The target is a PepSY domain-containing protein from Roseobacteraceae: MSKLLLSTAAVLMLAAPAFAEDMKCNVPDQTTWMSQEDLTTMYVEQGYEVKNIKIDEGCYEIYGIDANGERVEIYVDPVTGIPVDAMSEESSDS

The starting nanobody, numbered sequentially along its chain: QVQLVETGGGSVQAGDSLTLSCAASERLLGIVEIGWYRQVPGKEREPVAALDLVERKTNYADSVEGRFTISRDNAKNTMYLRMSSLKPEDTAVYYCAAKVYVPGRGIPDYWGQGTQVTVSS

Computed backbone of the complex, before any changes:
């Protein structure tokens, strides 16, 4: 009687990350995008410190410090500057 | 802060055309939606036309669709409402309005003071 041999079960586990849905901005006409300078102004005027802006997955991604002094990395819609998480009311996994 | 100013209102006859303008006092960053509302004395203010920048589409009230056209200038600091085939029922005060995302604070509404449009039969 073999007990344990397959314990393996190794199953495992794992949290199923909610990374199954890519956060992508799909705005191919870049002439409608705000400039990085304007995006910086939009956030700095509200007390943010903007350290860097990248383009990733069709969005702008802001690296910086918010008005409360906390580090932030925010994907924003490149036309409006609104965080993509704030625009989505798709159930956040519920 | 941000101020919206409507111009171009006035008195015209039924069948005429009129174009309203809405200028912002400074360049608006973070516009979610910008458009036109109107109000007849004694009635509720109602939407007329809007540009939804999140969904990237234009919406018109049924009563004006096909007669009114909303657009923005290339400068993006002025919005227009071209009104054609005007009817006495279009008589109202017209307001320009914008919803603007303000990081960390939400999406406040900004309103102009209104411009009167009067259409005589």
């Amino acid at each position: 009687m073999s007990k344990l041999l397959l314990s393996t079960a190794a199953v495992l586990m794992l949290a199923a990350p909610a990374f199954a849905e890519d956060m992508k901005c799909n705005v191919p006409d870049q002439t409608t995008w705000m400039s990085q300078e304007d995006l910086t102004t939009m956030y700095v005027e509200q007390g943010y410190e903007v350290k860097n802006i990248k383009i990733d997955e069709g969005c702008y991604e802001i690296y910086g410090i918010d008005a409360n002094g906390e580090r932030v990395e925010i994907y924003v819609d490149p036309v409006t500057g609104i965080p993509v998480d704030a625009m989505s009311e798709e159930s956040s996994d519920s | 802060q941000v101020q919206l100013v409507e111009t171009g209102g006035g008195s015209v006859q039924a069948g005429d055309s009129l174009t309203l303008s809405c200028a912002a006092s400074e360049r608006l960053l973070g516009i979610v939606e910008i458009g036109w509302y109107r109000q007849v004395p004694g009635k509720e203010r109602e939407p007329v036309a809007a540009l939804d920048l999140v969904e990237r589409k234009t919406n018109y009230a049924d009563s004006v669709e096909g007669r009114f056209t909303i657009s923005r200038d290339n400068a993006k600091n002025t919005m227009y409402l071209r009104m054609s085939s005007l009817k006495p029922e279009d008589t109202a005060v017209y307001y320009c309005a914008a919803k603007v995302y303000v990081p960390g604070r939400g999406i406040p509404d900004y309103w102009g003071q209104g411009t009167q449009v009067t259409v005589s039969s």

All structures and binding outcomes here are computed predictions, and none has been measured.

## Mutant 1: Y101W

Y101W is predicted to be strongly detrimental to binding. The binder's Y101, in CDR3, rests on a hydrophobic patch made of the target's helical M42 and loop residues I82 and P83. With tryptophan there, the model cannot place the binder reliably. A larger aromatic ring is chemically reasonable for such a patch, so the contacts do not explain the loss.

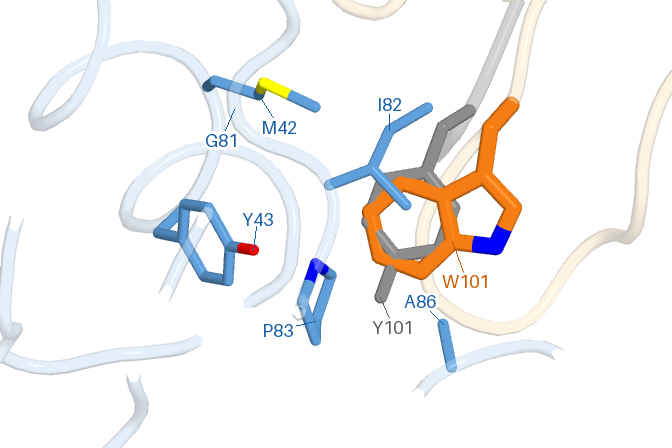
Y101W near the target's M42, I82 and P83, with the old side chain gray, the new one orange and target residues blue. The close-ups each come from a single predicted structure, whose polar contacts are dashed; a bond that most other predictions lack is treated as absent in the text.

## Mutant 2: G30N, V32I, L53Y, R56L

The binder takes G30N and V32I in CDR1, with L53Y and R56L in CDR2, and a large predicted impairment follows. The original residues only graze the target: G30 at M34, M42 and T80, V32 at I82, L53 at T80, and R56 at V27 and D77. The mutant has no dependable docking position. Added bulk may crowd the target's T80 loop, but no single replacement can be blamed.

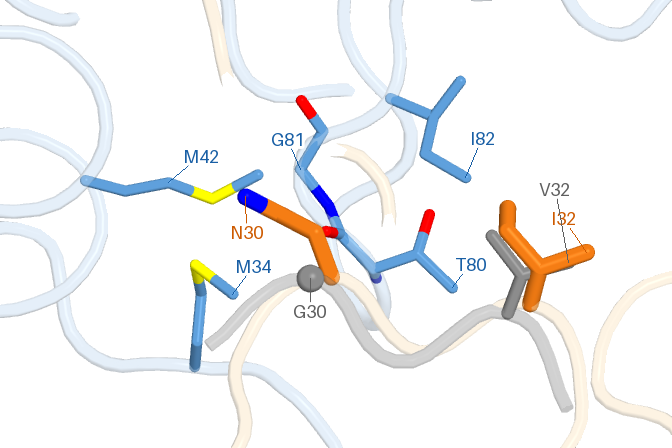
G30N and V32I laid onto the earlier design's pose, near the target's M34, M42, T80 and I82.

## Mutant 3: P103D

The computed consequence of P103D for complex formation is a large loss. The binder's P103, in CDR3, nestles among the target's M42, Y43, Q46 and Y48, and with aspartate no convincing complex emerges. A carboxylate is costly to strip of water and probably suits this largely nonpolar, aromatic niche poorly.

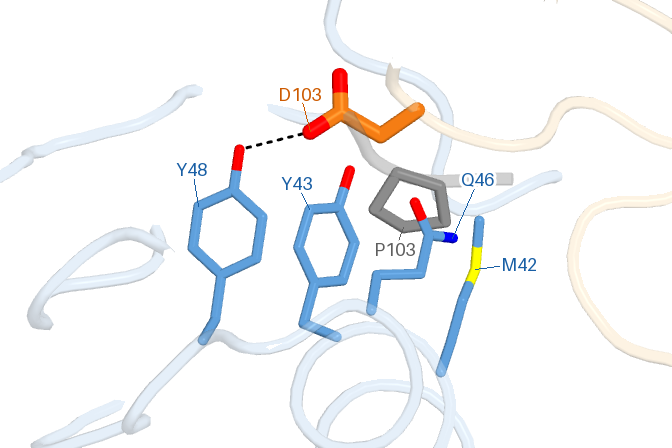
P103D beside the target's M42, Y43, Q46 and Y48.

## Mutant 4: P103G

P103G is expected to make a far looser binder than the running best. Glycine leaves the proline's niche, keeping only a glancing contact with the target's Q46. The binder shifts, its V102 losing Q46 while its V32 settles against the target's I82. Since no charge is introduced this time, the proline itself seems to matter, probably by both filling the niche and stiffening CDR3.

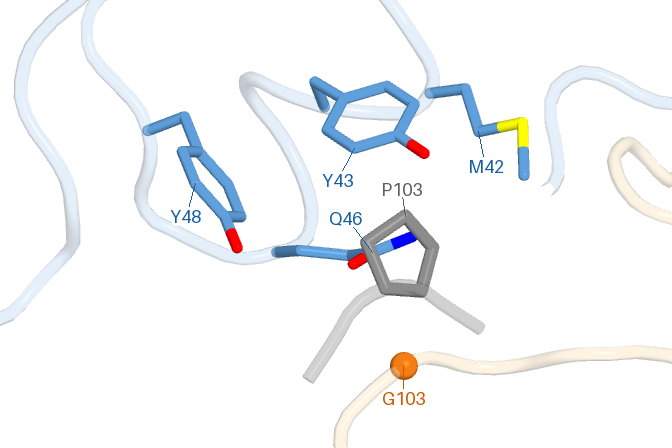
P103G with the target's M42, Y43, Q46 and Y48.

## Mutant 5: Y101V

Y101V falls far short of the running best in predicted binding. The tyrosine's contacts with the target's M42, I82 and P83 give way to an uncertain pose. Valine is hydrophobic but short, and probably cannot span the patch from helix to loop.

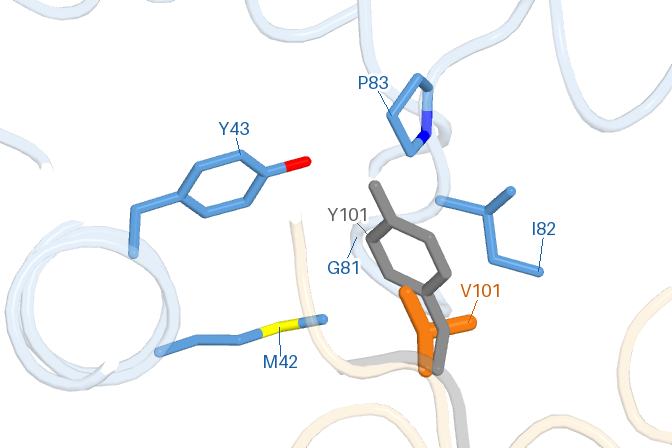
Y101V facing the target's M42, I82 and P83.

## Mutant 6: G104E

The G104E mutant and the running best are predicted to bind about equally. The binder's G104 only brushes the target's Y48, whereas glutamate lies against it and forms a hydrogen bond. The binder's V32 also gains the target's T80, but its P103 loses Y48. The gains and the loss may simply cancel, and the replacement is not kept.

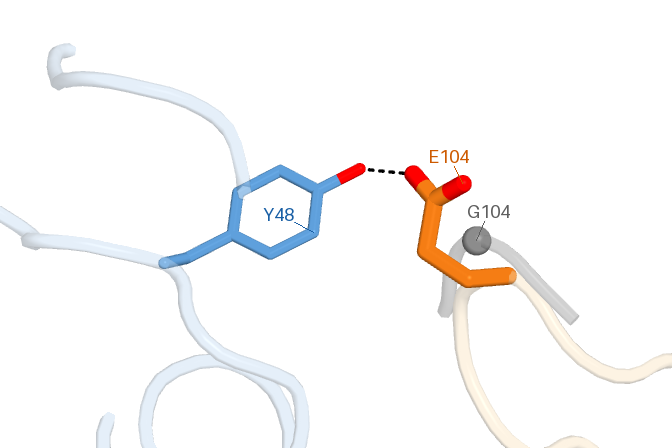
G104E next to the target's Y48.

## Mutant 7: L29Y

For predicted binding, L29Y is beneficial. The binder's L29, in CDR1, lies along the target helix at D38, T41 and M42. Tyrosine keeps those contacts and reaches the target's M34, while the binder's G30 gains a backbone-to-backbone hydrogen bond with the target's T80. Methionine sits well against aromatic rings, and the larger side chain plausibly seats CDR1 more snugly. This mutant becomes the running best.

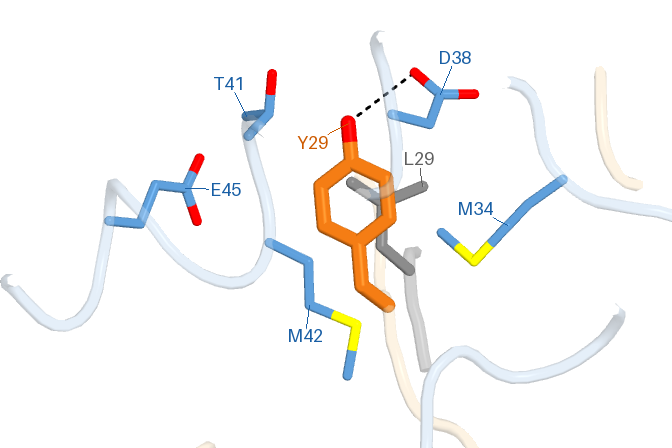
L29Y with the target's M34, D38, T41, M42 and E45.

## Mutant 8: R27K, E33T, Y101W, P108Y

The binder is changed by R27K, E33T, Y101W and P108Y, and the prediction is enhanced binding. In CDR1, K27 preserves the arginine's salt bridge to the target's D38. W101 covers the target's M42, I82 and P83 as tyrosine did, and extends to A86. Binder positions 33 and 108 make no lasting contact before or after.

The same tryptophan did very badly alone in the starting design, so its effect apparently depends on context, perhaps Y29 or the accompanying replacements. The gain cannot be assigned to any one of them, and all four are carried forward.

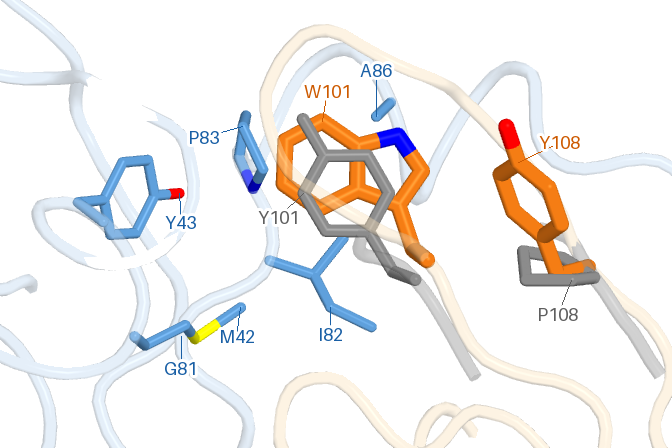
Y101W and P108Y, shown with the target's M42, I82, P83 and A86.

## Mutant 9: V102P

V102P brings a large predicted loss in complex formation. The binder's V102 leans on the target's Q46, but proline there holds no stable contact, and the neighbouring P103 comes away from the target's M42, Y43 and Q46. New contacts, from the binder's N74 to the target's T32 backbone and from its W101 to the target's E90, do not compensate. Consecutive prolines probably force CDR3 into a shape that pulls P103 from its niche.

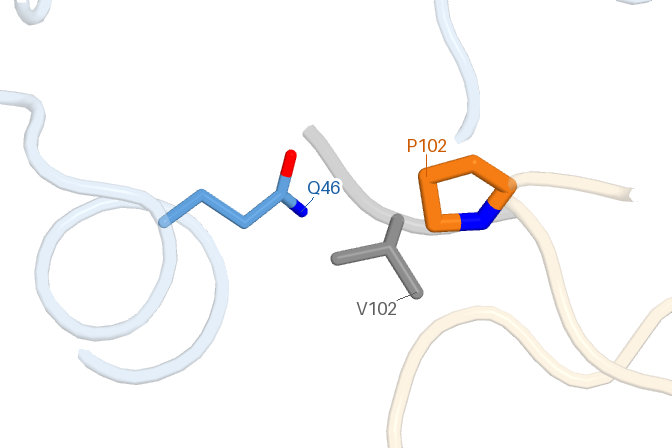
V102P beside the target's Q46.

## Mutant 10: Y29V, W101R, P103G, G104D

Together, Y29V, W101R, P103G and G104D likely make the binder far looser than the running best. They remove the binder's Y29 from the target helix, its W101 from the M42, I82 and P83 patch, and its P103 from the niche, while adding a charge near the target's Y48. The model finds no trustworthy arrangement. Losing the main nonpolar anchors at once is a plausible cause, and P103G was already damaging alone.

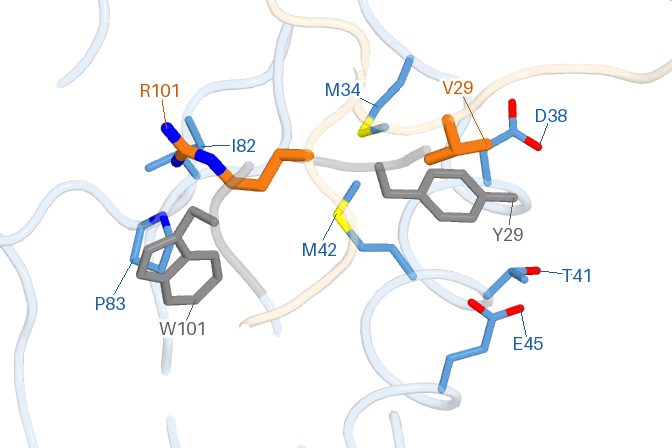
Y29V and W101R with the target's M34, D38, T41, M42, I82 and P83.

## Mutant 11: K27R, Y29L, V54L, R105L

The set K27R, Y29L, V54L and R105L underperforms the running best by a wide predicted margin. The binder's R27 keeps the salt bridge to the target's D38, but L29 no longer reaches the target's M34. In CDR3, L105 cannot make the arginine's hydrogen bond to the target's Q46 and only skims it.

There are additions too: in CDR2, L54 keeps the valine's contact with the target's M87 and adds T80 and I82, and the binder's V32 also meets I82. The losses at binder positions 29 and 105 are the likelier culprits, though neither is isolated here.

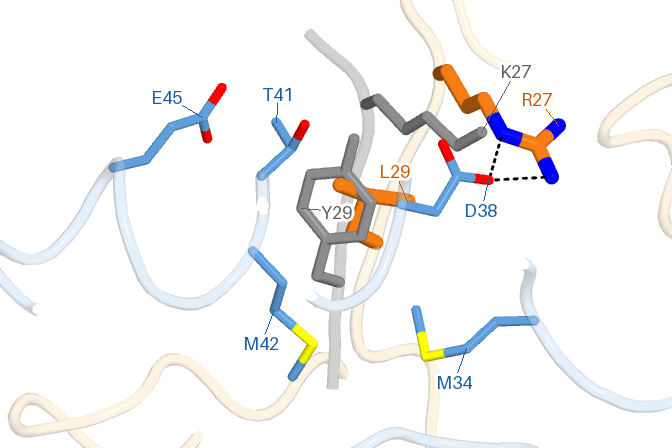
Y29L and K27R along the target's M34, D38, T41 and M42.

## Mutant 12: P103A, G104V

The P103A, G104V mutant is predicted to bind much more weakly than the running best. The binder's A103 touches the target's Q46 and hydrogen bonds to it through the backbone, but gives up M42, Y43 and Y48. V104 loses the glycine's light touch on Y48, and the binder's V102 and R105 both let go of Q46. Alanine is probably a poor substitute for the proline ring, although the branched valine may also distort the turn.

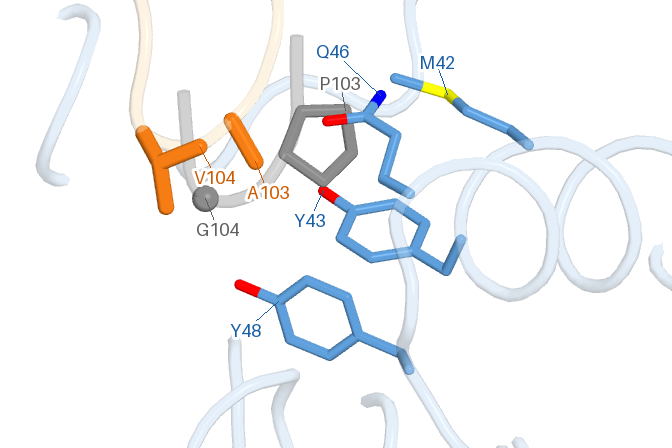
P103A and G104V near the target's M42, Y43, Q46 and Y48.

## Mutant 13: Y29F, R105K

Y29F with R105K is roughly neutral for predicted binding. The binder's F29 meets the target's M34, D38, T41 and M42 just as tyrosine does, and K105 keeps the hydrogen bond to the target's Q46. This suggests that the ring matters more than the hydroxyl at 29, and that either long basic side chain can serve at 105. The running best stays unchanged.

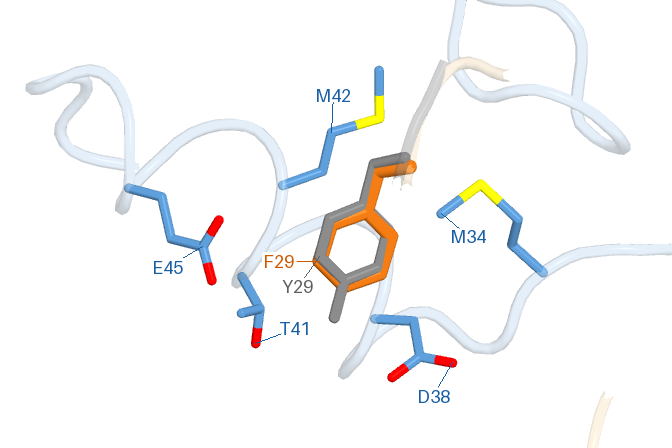
Y29F against the target's M34, D38, T41 and M42.

## Mutant 14: Y29R, V32M, P103I, G104Y

The binder receives Y29R, V32M, P103I and G104Y, and a severe impairment is predicted. Its R29 forms salt bridges with the target's D38 and E45, hydrogen bonds to the D38 backbone and keeps T41 and M42, but loses M34. The binder's M32, like valine, only grazes the target's I82.

In CDR3, I103 retains the target's M42, Y43 and Q46 but not Y48, while Y104 contacts Q46, Y48 and A67 and hydrogen bonds to Y48. The binder's V102 and R105 again lose Q46. Attractive as the new contacts look, they may not repay the loss of the aromatic ring at 29 and the original CDR3 shape.

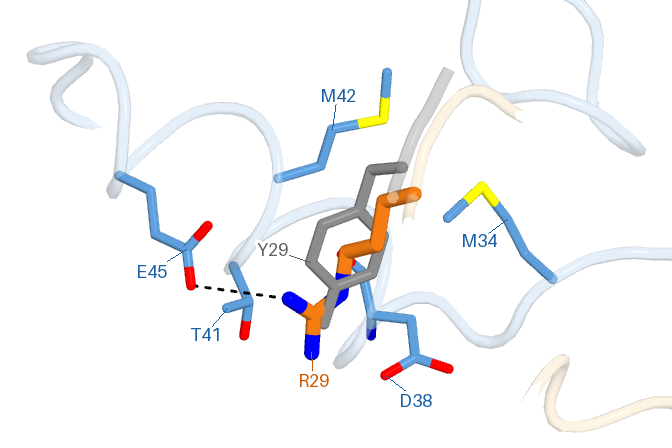
Y29R with the target's M34, D38, T41, M42 and E45.

## Mutant 15: I34M, L53E

For I34M with L53E, the computed consequence is a gain in binding. Binder position 34 has no persistent target contact with either side chain. In CDR2, L53 only skims the target's T80, and E53 lightly touches V79, T80 and M87. Such faint contacts do not explain the improvement, which could come indirectly from either replacement. Both enter the running best.

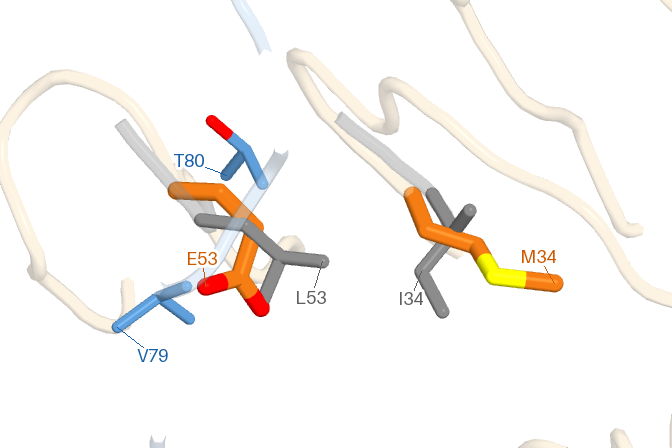
L53E and I34M, shown with the target's V79 and T80.

## Mutant 16: W101F, V102I

W101F with V102I is expected to give a looser binder than the running best. The binder's F101 keeps the target's I82 and P83 but loses M42. I102 rests on the target's Q46 as valine does, and the binder's G104 gains a backbone hydrogen bond to the target's Y48. The smaller ring's failure to bridge loop and helix is the likeliest cause, though the isoleucine may contribute. Neither replacement is kept.

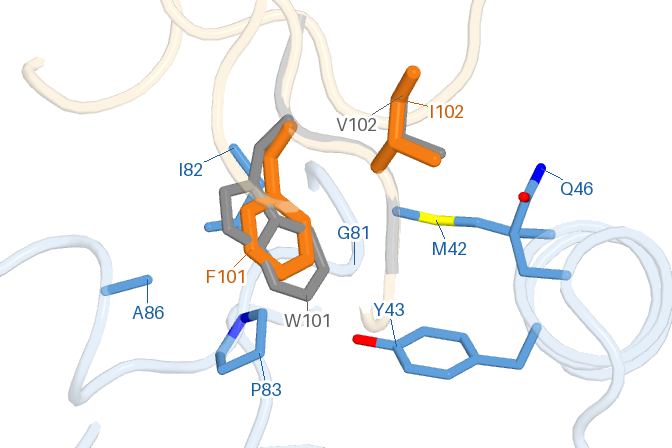
W101F and V102I near the target's M42, Q46, I82 and P83.

## The final design

Mutant 15 is the best overall, with a confidently modelled interface and far better predicted binding than the start. It carries R27K, L29Y, E33T, I34M, L53E, Y101W and P108Y.

Its sequence: QVQLVETGGGSVQAGDSLTLSCAASEKLYGIVTMGWYRQVPGKEREPVAALDEVERKTNYADSVEGRFTISRDNAKNTMYLRMSSLKPEDTAVYYCAAKVWVPGRGIYDYWGQGTQVTVSS

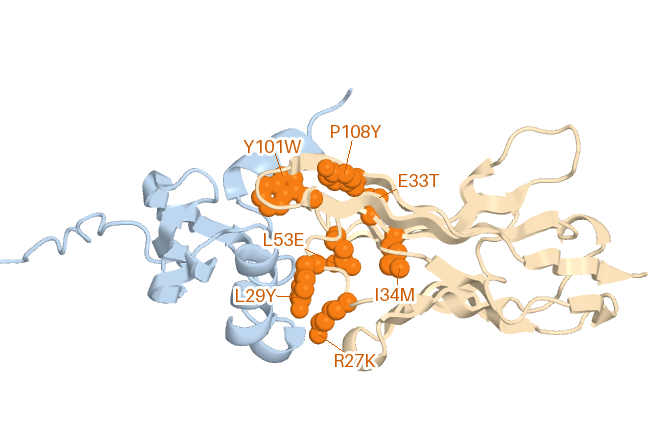
The whole final complex, with the target pale blue, the binder pale orange and side chains that differ from the start as orange spheres.

## What the target wants

The predictions favor a binder that surrounds the target's M42 with rings. At binder position 29, that means tyrosine or phenylalanine lying along the helix and reaching the target's M34. At 101, it means a large aromatic bridging the target's M42 to I82 and P83, with tryptophan succeeding only in the later background. At 103, it means proline, seated among the target's M42, Y43, Q46 and Y48 and preceded by valine against Q46.

Around this core, the favored design has lysine or arginine at binder position 27 for the target's D38, and either at 105 for the target's Q46. The binder's G30 hydrogen bonds to the target's T80 backbone. In the final model, the binder's R56 also pairs with the target's D77, its V54 lies against M87 and S91, and its I107 against E90, though none of these is tested alone.

The predictions argue against replacing the binder's P103, putting proline at 102 or shrinking the side chain at 101. They also give no support to trading a ring for extra polar contacts, since those repeatedly appear without better predicted binding when the binder's hold on the target helix is disturbed.